Side-chain changes in a minibinder against a Silvanigrellales GAF domain

The target is a GAF domain-containing protein from Silvanigrellales, and the sequence used here may be just one domain of it. The site is a mostly helical surface, with hydrophobic side chains among polar and charged ones, bordered by loops.

Target sequence: MIDSYLSSETDWLAQICNVTALLYESLREINWLGFYLLKEKELILGPFQGKMACTRIALDKGVCGAAATQLKTLRVDNVHKFEGHIACDSATFSELVIPLFYPNRKPAIETLIGVLDIDSPVFARFSETDQKGLEKIAELISSKISFPNAPKLFE

Starting binder, 76 residues: MPLSEEEFERLLREIEEAVEEVESVEEAERLVEEFRERYPDIDFDEFVRMVVREQGSIDPKLLLFMVVYLLMRGRR

Predicted complex (target, then binder):
């Protein structure tokens, strides 16, 4: 017990709040960065930095919903050309959404934790290099942070 | 211990050079551990704050190092 207090933070919410702040402070030319966590059949607003956002996103809506259902990163150079875009913040021109999965599991809706969503007021803000780097960071987040249980596979 | 501007710049160069070869999360974790062991008196929280404050653009591999540090900090 004492070692836990003298070691790294273990509470998932505290950890992800600090990661959110660090990422937001470290990325230039973005206006929103945060997580939407899968709860039952929709994405629920989690920790974020930026202006007020949609609290719930259906799995068939927006870039976030599409990334969650397609189980892959979506890098959108112009959100206004994206079919089904949700206008939670009219200042956004580009968006990068990276799904997070419980570690050591194949990507699937059953292993989906949620998504990391990053918005920018700049057209085509996110390069392939940005995407690959942030995907590695998302992998780290999902492997080190003990998110609350997803629906169990054998219930 | 507080980081002088000279110590910050030296440390930043060392880390930037080291992260150039990082290709995986596991390699980044090992590297963070190595730097913390090499420099046990360095305040890496302050280092991270200085990077964020003073760099106009942060390389994704340096950012990965910083996130690894953030999630591993404490007695490490």
């Amino acid at each position: 017990m004492i070692d836990s207090y003298l070691s790294s933070e273990t509470d998932w919410l505290a950890q992800i709040c600090n990661v959110t702040a660090l990422l937001y402070e470290s990325l230039r030319e973005i206006n929103w960065l945060g997580f939407y966590l899968l709860k039952e059949k929709e994405l629920i607003l989690g920790p974020f930095q930026g202006k007020m956002a949609c609290t719930r996103i259906a799995l068939d809506k927006g870039v976030c919903g599409a990334a969650a259902t397609q189980l892959k990163t979506l890098r959108v150079d112009n959100v206004h050309k994206f079919e089904g875009h949700i206008a939670c913040d009219s200042a956004t021109f580009s968006e990068l959404v990276i799904p997070l999965f419980y570690p050591n599991r194949k990507p699937a809706i059953e292993t989906l934790i949620g998504v990391l969503d990053i918005d920018s007021p700049v057209f085509a803000r996110f390069s392939e290099t940005d995407q690959k780097g942030l995907e590695k960071i998302a992998e780290l987040i999902s492997s080190k942070i003990s998110f609350p249980n997803a629906p169990k596979l054998f219930e | 211990m507080p980081l002088s501007e000279e110590e910050f710049e030296r440390l930043l160069r060392e880390i930037e050079e080291a992260v150039e070869e990082v290709e995986s999360v596991e390699e980044a974790e090992r590297l963070v551990e190595e730097f913390r062991e090499r420099y046990p008196d360095i305040d890496f929280d302050e280092f991270v704050r200085m990077v964020v404050r003073e760099q106009g653009s942060i390389d994704p591999k340096l950012l990965l190092f910083m996130v690894v540090y953030l999630l591993m900090r404490g007695r490490r």

Every structure and effect described here is a prediction from a structural model, plausible but untested by experiment.

In the starting complex, the binder's fourth helix lays Leu63, Leu64, Met66, Val67, Val68, Leu70 and Leu71 across a target patch that includes Val19, Leu22, Leu23, Ile137 and Leu140. The end of the binder's third helix and the following loop meet the target's Glu25, Ser26 and Arg28, while its second helix reaches Glu139, Leu140 and Lys144. Each variant is compared with the parent sequence, meaning the best design so far. All changes are in the binder.

Val25Thr/Ile58Thr leaves computed binding about the same. In the second helix, Val25 lies against the target's Glu139 and Leu140, and threonine keeps only Leu140. In the loop, Ile58 rests on the target's Ser26, whereas Thr58 hydrogen bonds to that residue's backbone. The binder's neighboring Ser57 also picks up hydrogen bonds to the target's Arg28 and Arg125. New polar contacts may be offsetting lost packing, but the two changes cannot be separated, and neither is kept.

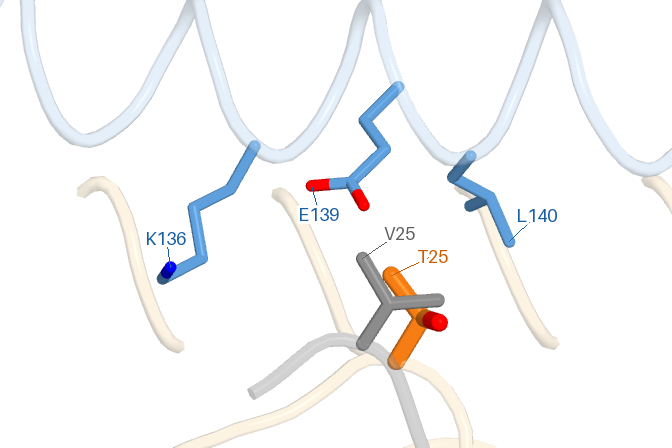
Val25Thr near the target's Lys136, Glu139 and Leu140, with the old side chain in gray, the new one in orange and target residues in blue. Throughout, dashed lines are the polar contacts of just the one model drawn; the text goes by what most predictions agree on, which may be fewer bonds.

With Val52Tyr, computed binding goes down sharply. Val52, in the third helix, packs against the target's Glu25 and makes a backbone hydrogen bond to Arg28. With tyrosine there, the binder has no reliably predicted placement, so there are no new contacts to read. A plausible explanation is that the ring is too large for a spot where the backbone comes so close to the target.

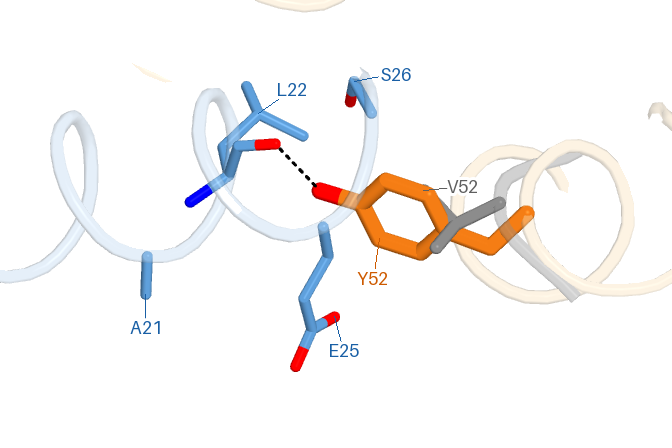
Val52Tyr with the target's Ala21, Leu22, Glu25 and Ser26.

Leu70Ser/Leu71Ile brings a large drop in computed binding. In the parent sequence, Leu70 covers the target's Asn18, Val19 and Leu22, and Leu71 reaches Gln15, Val19, Leu140 and Ile145. The variant's position on the target is uncertain. Serine gives up most of a hydrophobic side chain, and isoleucine branches closer to the backbone than leucine does, so either could spoil the fit.

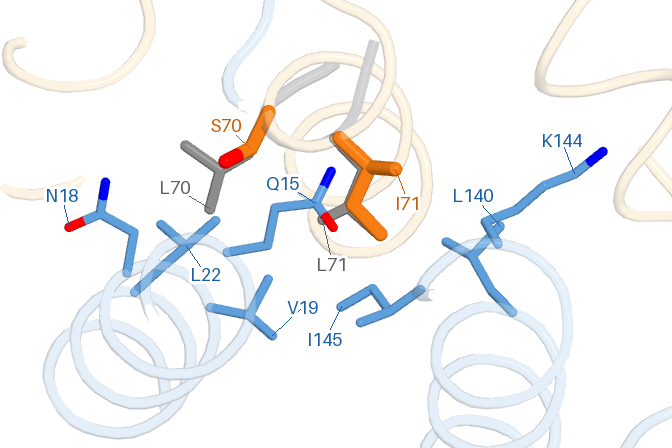
Leu70Ser/Leu71Ile with the target's Gln15, Asn18, Val19, Leu22, Leu140 and Ile145.

Ile58Leu sends computed binding far down. Leucine still lies on the target's Ser26, as isoleucine does, while elsewhere the binder's Glu29 stops packing against Lys144. That hardly accounts for so large an effect. The loop may be sensitive to side-chain shape, but the contacts do not show how.

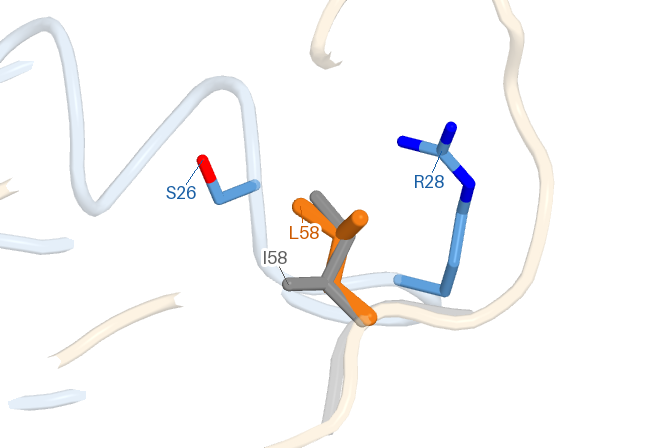
Ile58Leu beside the target's Ser26 and Arg28.

Computed binding goes down with Arg73Gln. Arg73 sits in the tail after the fourth helix and only grazes the target's Ser7 and Asn18; glutamine just brushes Ser8. The binder's Leu71 gains contact with Lys144, but its Val52 loses the backbone hydrogen bond to Arg28. Those shifts at separate parts of the interface suggest a small change in how the binder sits.

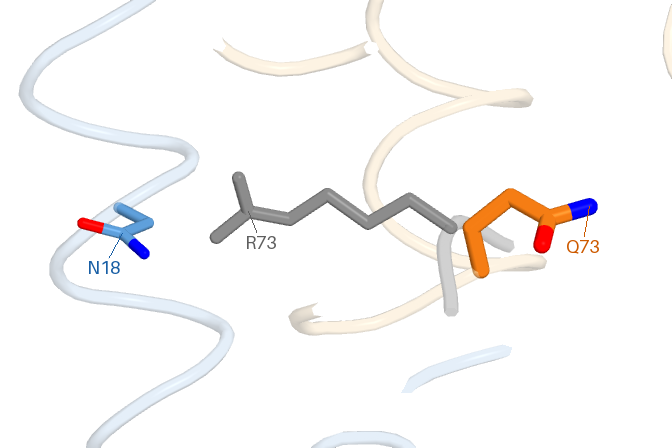
Arg73Gln near the target's Asn18.

For Met66Ala, computed binding falls steeply. Met66 extends from the fourth helix onto the target's Leu22, and with alanine the model cannot settle on a bound arrangement. Alanine suits a helix well, so the likelier problem is the loss of a long nonpolar side chain that covers the target's leucine.

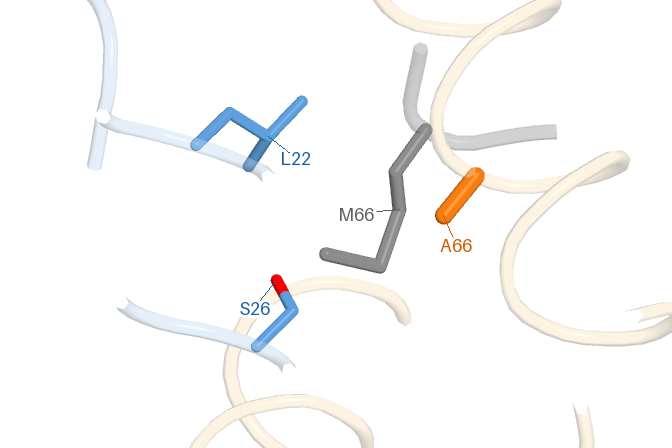
Met66Ala with the target's Leu22 and Ser26.

Arg73Asn lowers computed binding. Arginine's light touch on the target's Ser7 and Asn18 gives way to no consistent contact, and the binder's Glu29 no longer packs on Lys144. Both amide replacements at this position do worse, so arginine's length or positive charge may matter, although its sparse contacts do not explain why.

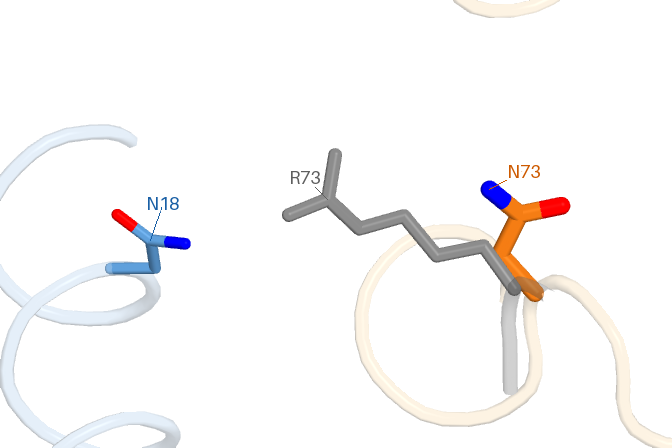
Arg73Asn near the target's Asn18.

Val52Ile/Arg53Glu makes no real difference to computed binding. Isoleucine preserves valine's packing on the target's Glu25 and its backbone hydrogen bond to Arg28, and position 53 has no lasting contact with either charge. The binder's Leu63 additionally reaches the target's Leu27. Position 52 seems to have room for an extra carbon on a similarly branched side chain, but the parent sequence stays as it is.

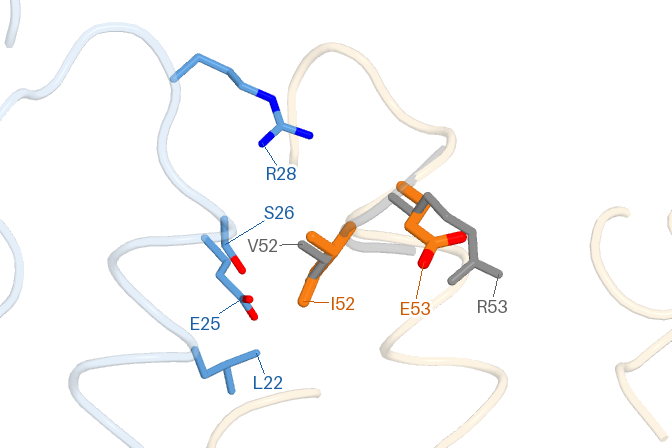
Val52Ile/Arg53Glu with the target's Leu22, Glu25, Ser26 and Arg28.

Computed binding goes down a long way with Glu29Arg/Val68Ile. Glu29, in the second helix, forms a salt bridge with the target's Lys144, and Val68, in the fourth, sits on Leu140. No dependable complex is predicted for the variant. Putting a positive charge opposite a lysine is the obvious suspect, but isoleucine could also crowd Leu140, and neither change is tested alone.

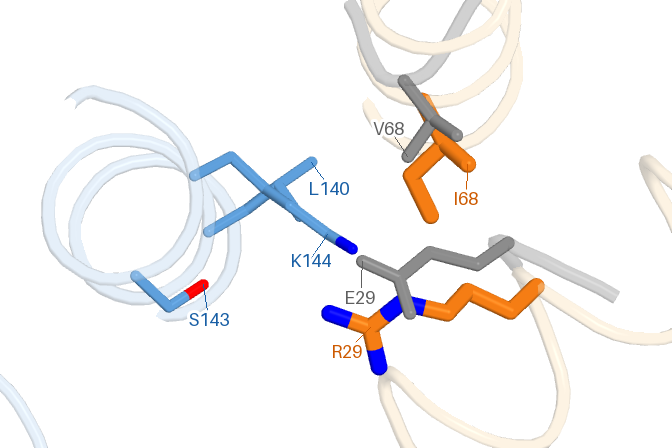
Glu29Arg/Val68Ile with the target's Leu140, Ser143 and Lys144.

With Val25Pro/Pro60Leu, computed binding goes up. Pro60, at the start of the fourth helix, scarcely reaches the target's Thr129 and Gly133, whereas leucine packs against Asp130, Gly133 and Leu134. Glycine has no side chain, so it plausibly leaves a hollow that leucine can fill. Pro25 keeps valine's contact with the target's Leu140 but here loses Glu139. The binder's Leu71 also gains Lys144, while its Val67 loses Ile137. The added packing at position 60 is an appealing explanation, though the gain belongs to the pair. Both changes enter the parent sequence.

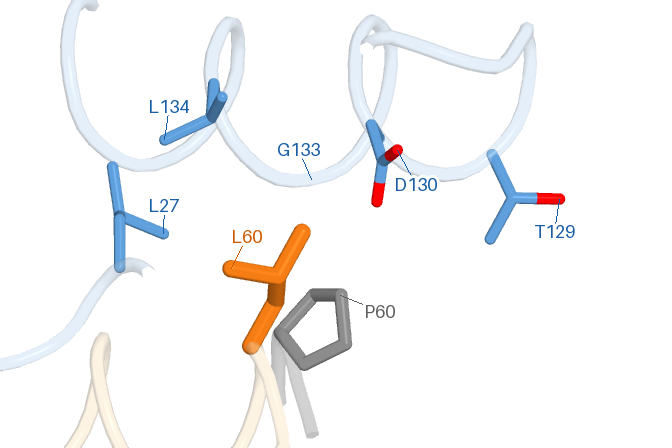
Pro60Leu with the target's Leu27, Thr129, Asp130, Gly133 and Leu134.

Val67Met/Leu70Tyr takes computed binding down heavily. Val67 touches the target's Val19 and Leu140; methionine leaves Leu140 and spreads over Val19, Leu22, Leu23 and Ile137. Tyr70 only skims Leu22, giving up leucine's packing on Asn18, Val19 and Leu22. The binder's Leu63 loses Leu23, its Met66 loses Leu22, and its Glu26 comes near the target's like-charged Glu139. The larger side chains appear to disturb their neighbors, so broader contact at one position need not mean a better interface.

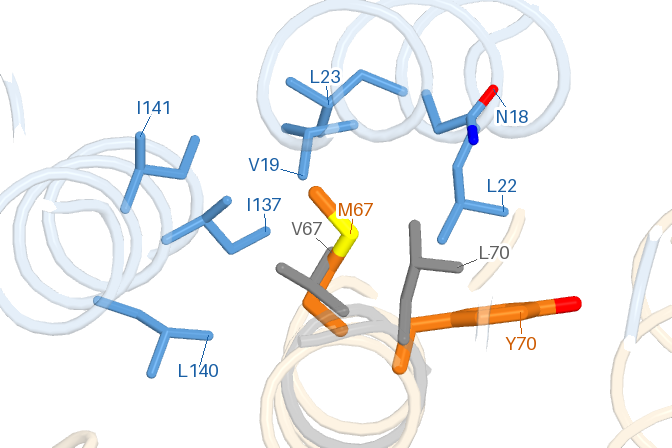
Val67Met/Leu70Tyr with the target's Asn18, Val19, Leu22, Leu23, Ile137 and Leu140.

Val52Pro causes a large fall in computed binding. Valine's packing on the target's Glu25 disappears, and proline makes no stable contact in its place. The binder's Arg53 now packs against Glu25 and forms a salt bridge with it, while its Gly56 loses the backbone hydrogen bond to Arg28. Proline lacks the amide hydrogen used in helical hydrogen bonding, so it may distort the end of the third helix.

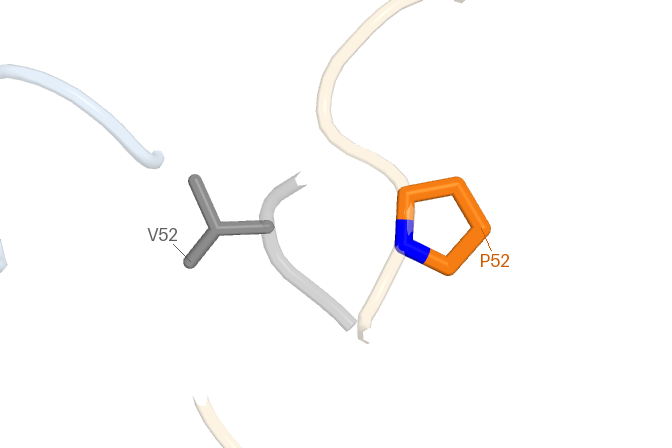
Val52Pro, with the old binder laid onto the new pose and no target residue close enough to be drawn.

Gln55Met raises computed binding. This loop residue hydrogen bonds to the target's Arg28 through its backbone, and methionine does the same. The added contact is far away, where the binder's Arg75 packs on the target's Glu9. Methionine might help organize the loop within the binder, but the contacts leave the gain unexplained. The change is carried into the parent sequence.

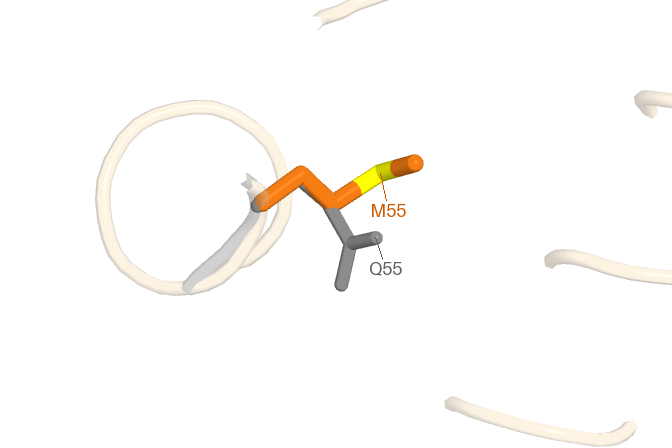
Gln55Met, with no target residue close enough to be drawn.

Val52Pro, now on the parent sequence containing Met55, makes computed binding go down, though less severely than before. This time proline retains valine's packing on the target's Glu25 and the backbone hydrogen bond to Arg28. The binder's Val48 gains contact with Leu22, but its Leu70 loses Leu22 and its Arg75 leaves Glu9. Proline is unfavorable in both backgrounds, which fits a strain on the helix even when the local contacts survive.

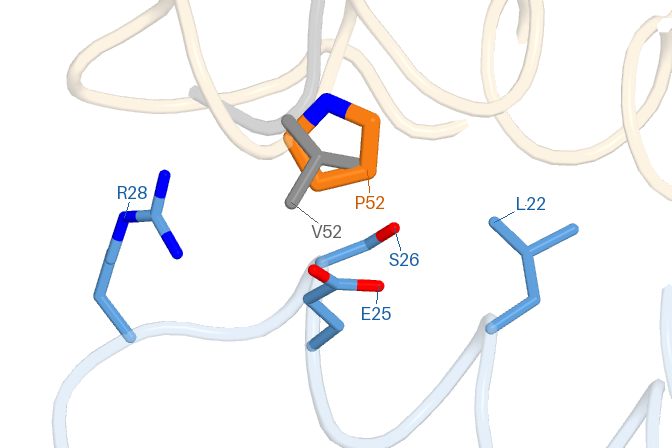
Val52Pro with the target's Leu22, Glu25, Ser26 and Arg28.

Computed binding drops substantially with Glu27Asp/Ile58Val. Neither acid at binder position 27 holds a contact with the target, and Val58 rests on Ser26 just as isoleucine does. The binder's Val52 loses its hydrogen bond to Arg28 and its Arg75 loses Glu9, while its Leu63 gains Leu22 and its Arg76 gains Tyr5. Aspartate's weaker preference for helices or valine's smaller size could be responsible.

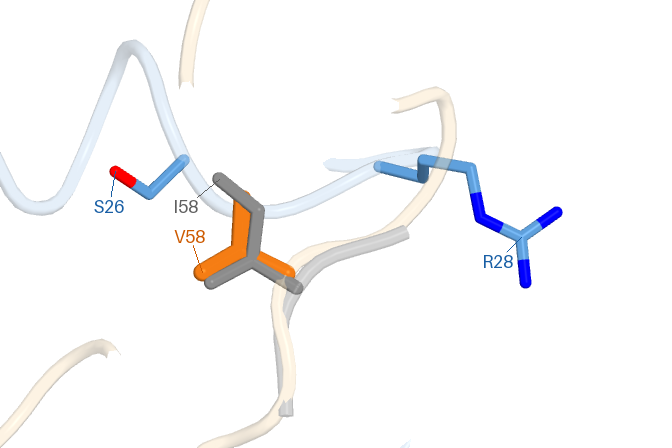
Ile58Val, from the Glu27Asp/Ile58Val variant, beside the target's Ser26 and Arg28.

Ile58Val alone also sends computed binding down sharply, so the aspartate is not needed for such a loss. Valine keeps the packing on the target's Ser26 and even adds a backbone-to-backbone hydrogen bond with it, while the binder's Arg75 again leaves Glu9. These contacts explain little. Leucine and valine both do badly here, and threonine holds level only in the company of another change, so hydrophobicity alone does not seem to be what this position needs.

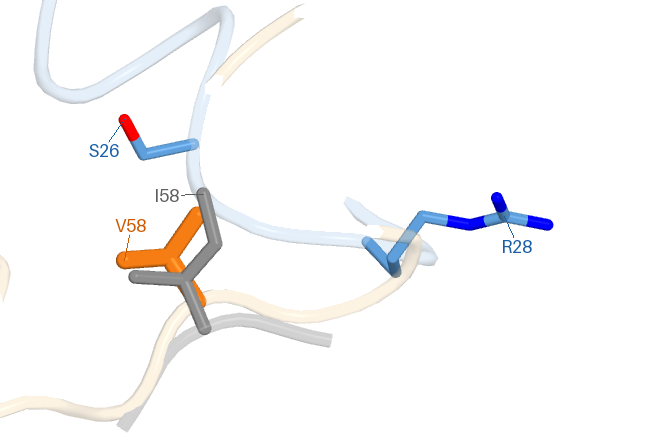
Ile58Val beside the target's Ser26 and Arg28.

The best design overall carries Val25Pro/Gln55Met/Pro60Leu. Its computed binding is far above that of the starting binder, and its interface is predicted with confidence.

Final sequence: MPLSEEEFERLLREIEEAVEEVESPEEAERLVEEFRERYPDIDFDEFVRMVVREMGSIDLKLLLFMVVYLLMRGRR

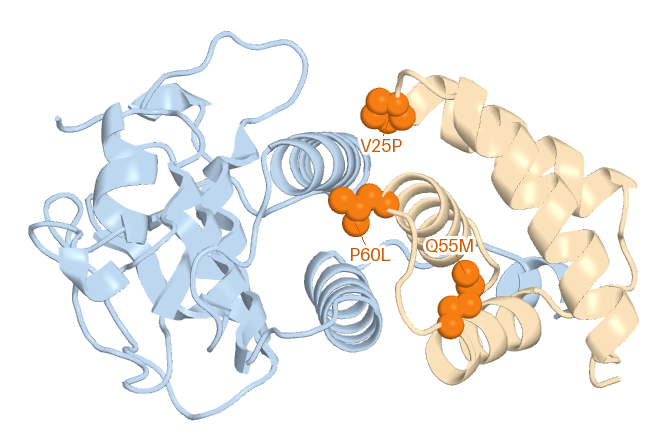
The whole final complex, with the target in pale blue, the binder in pale orange and the side chains that differ from the start as orange spheres.

The predictions favor a closely fitted nonpolar face on the binder's fourth helix. Leu63, Leu64, Met66, Val67, Val68, Leu70 and Leu71 cover the target's Val19, Leu22, Leu23, Ile137 and Leu140, and Leu60, introduced together with Pro25, extends that face to Gly133 and Leu134. Position 66 favors a long side chain over alanine. The paired changes tried at positions 67, 68, 70 and 71 are all unfavorable, so the original residues are the safer choice.

At one edge, the predictions favor an acid at binder position 29, facing the target's Lys144. At the other, they favor valine or isoleucine at 52, methionine at 55 and isoleucine at 58, with the backbone of binder residues 52, 55 and 56 hydrogen bonding to the target's Arg28. In the tail, arginine at 73 is preferred to either amide. The changes to avoid are tyrosine or proline at 52, leucine or valine at 58, alanine at 66 and, more tentatively, a positive charge opposite Lys144 or extra bulk in the middle of the hydrophobic face.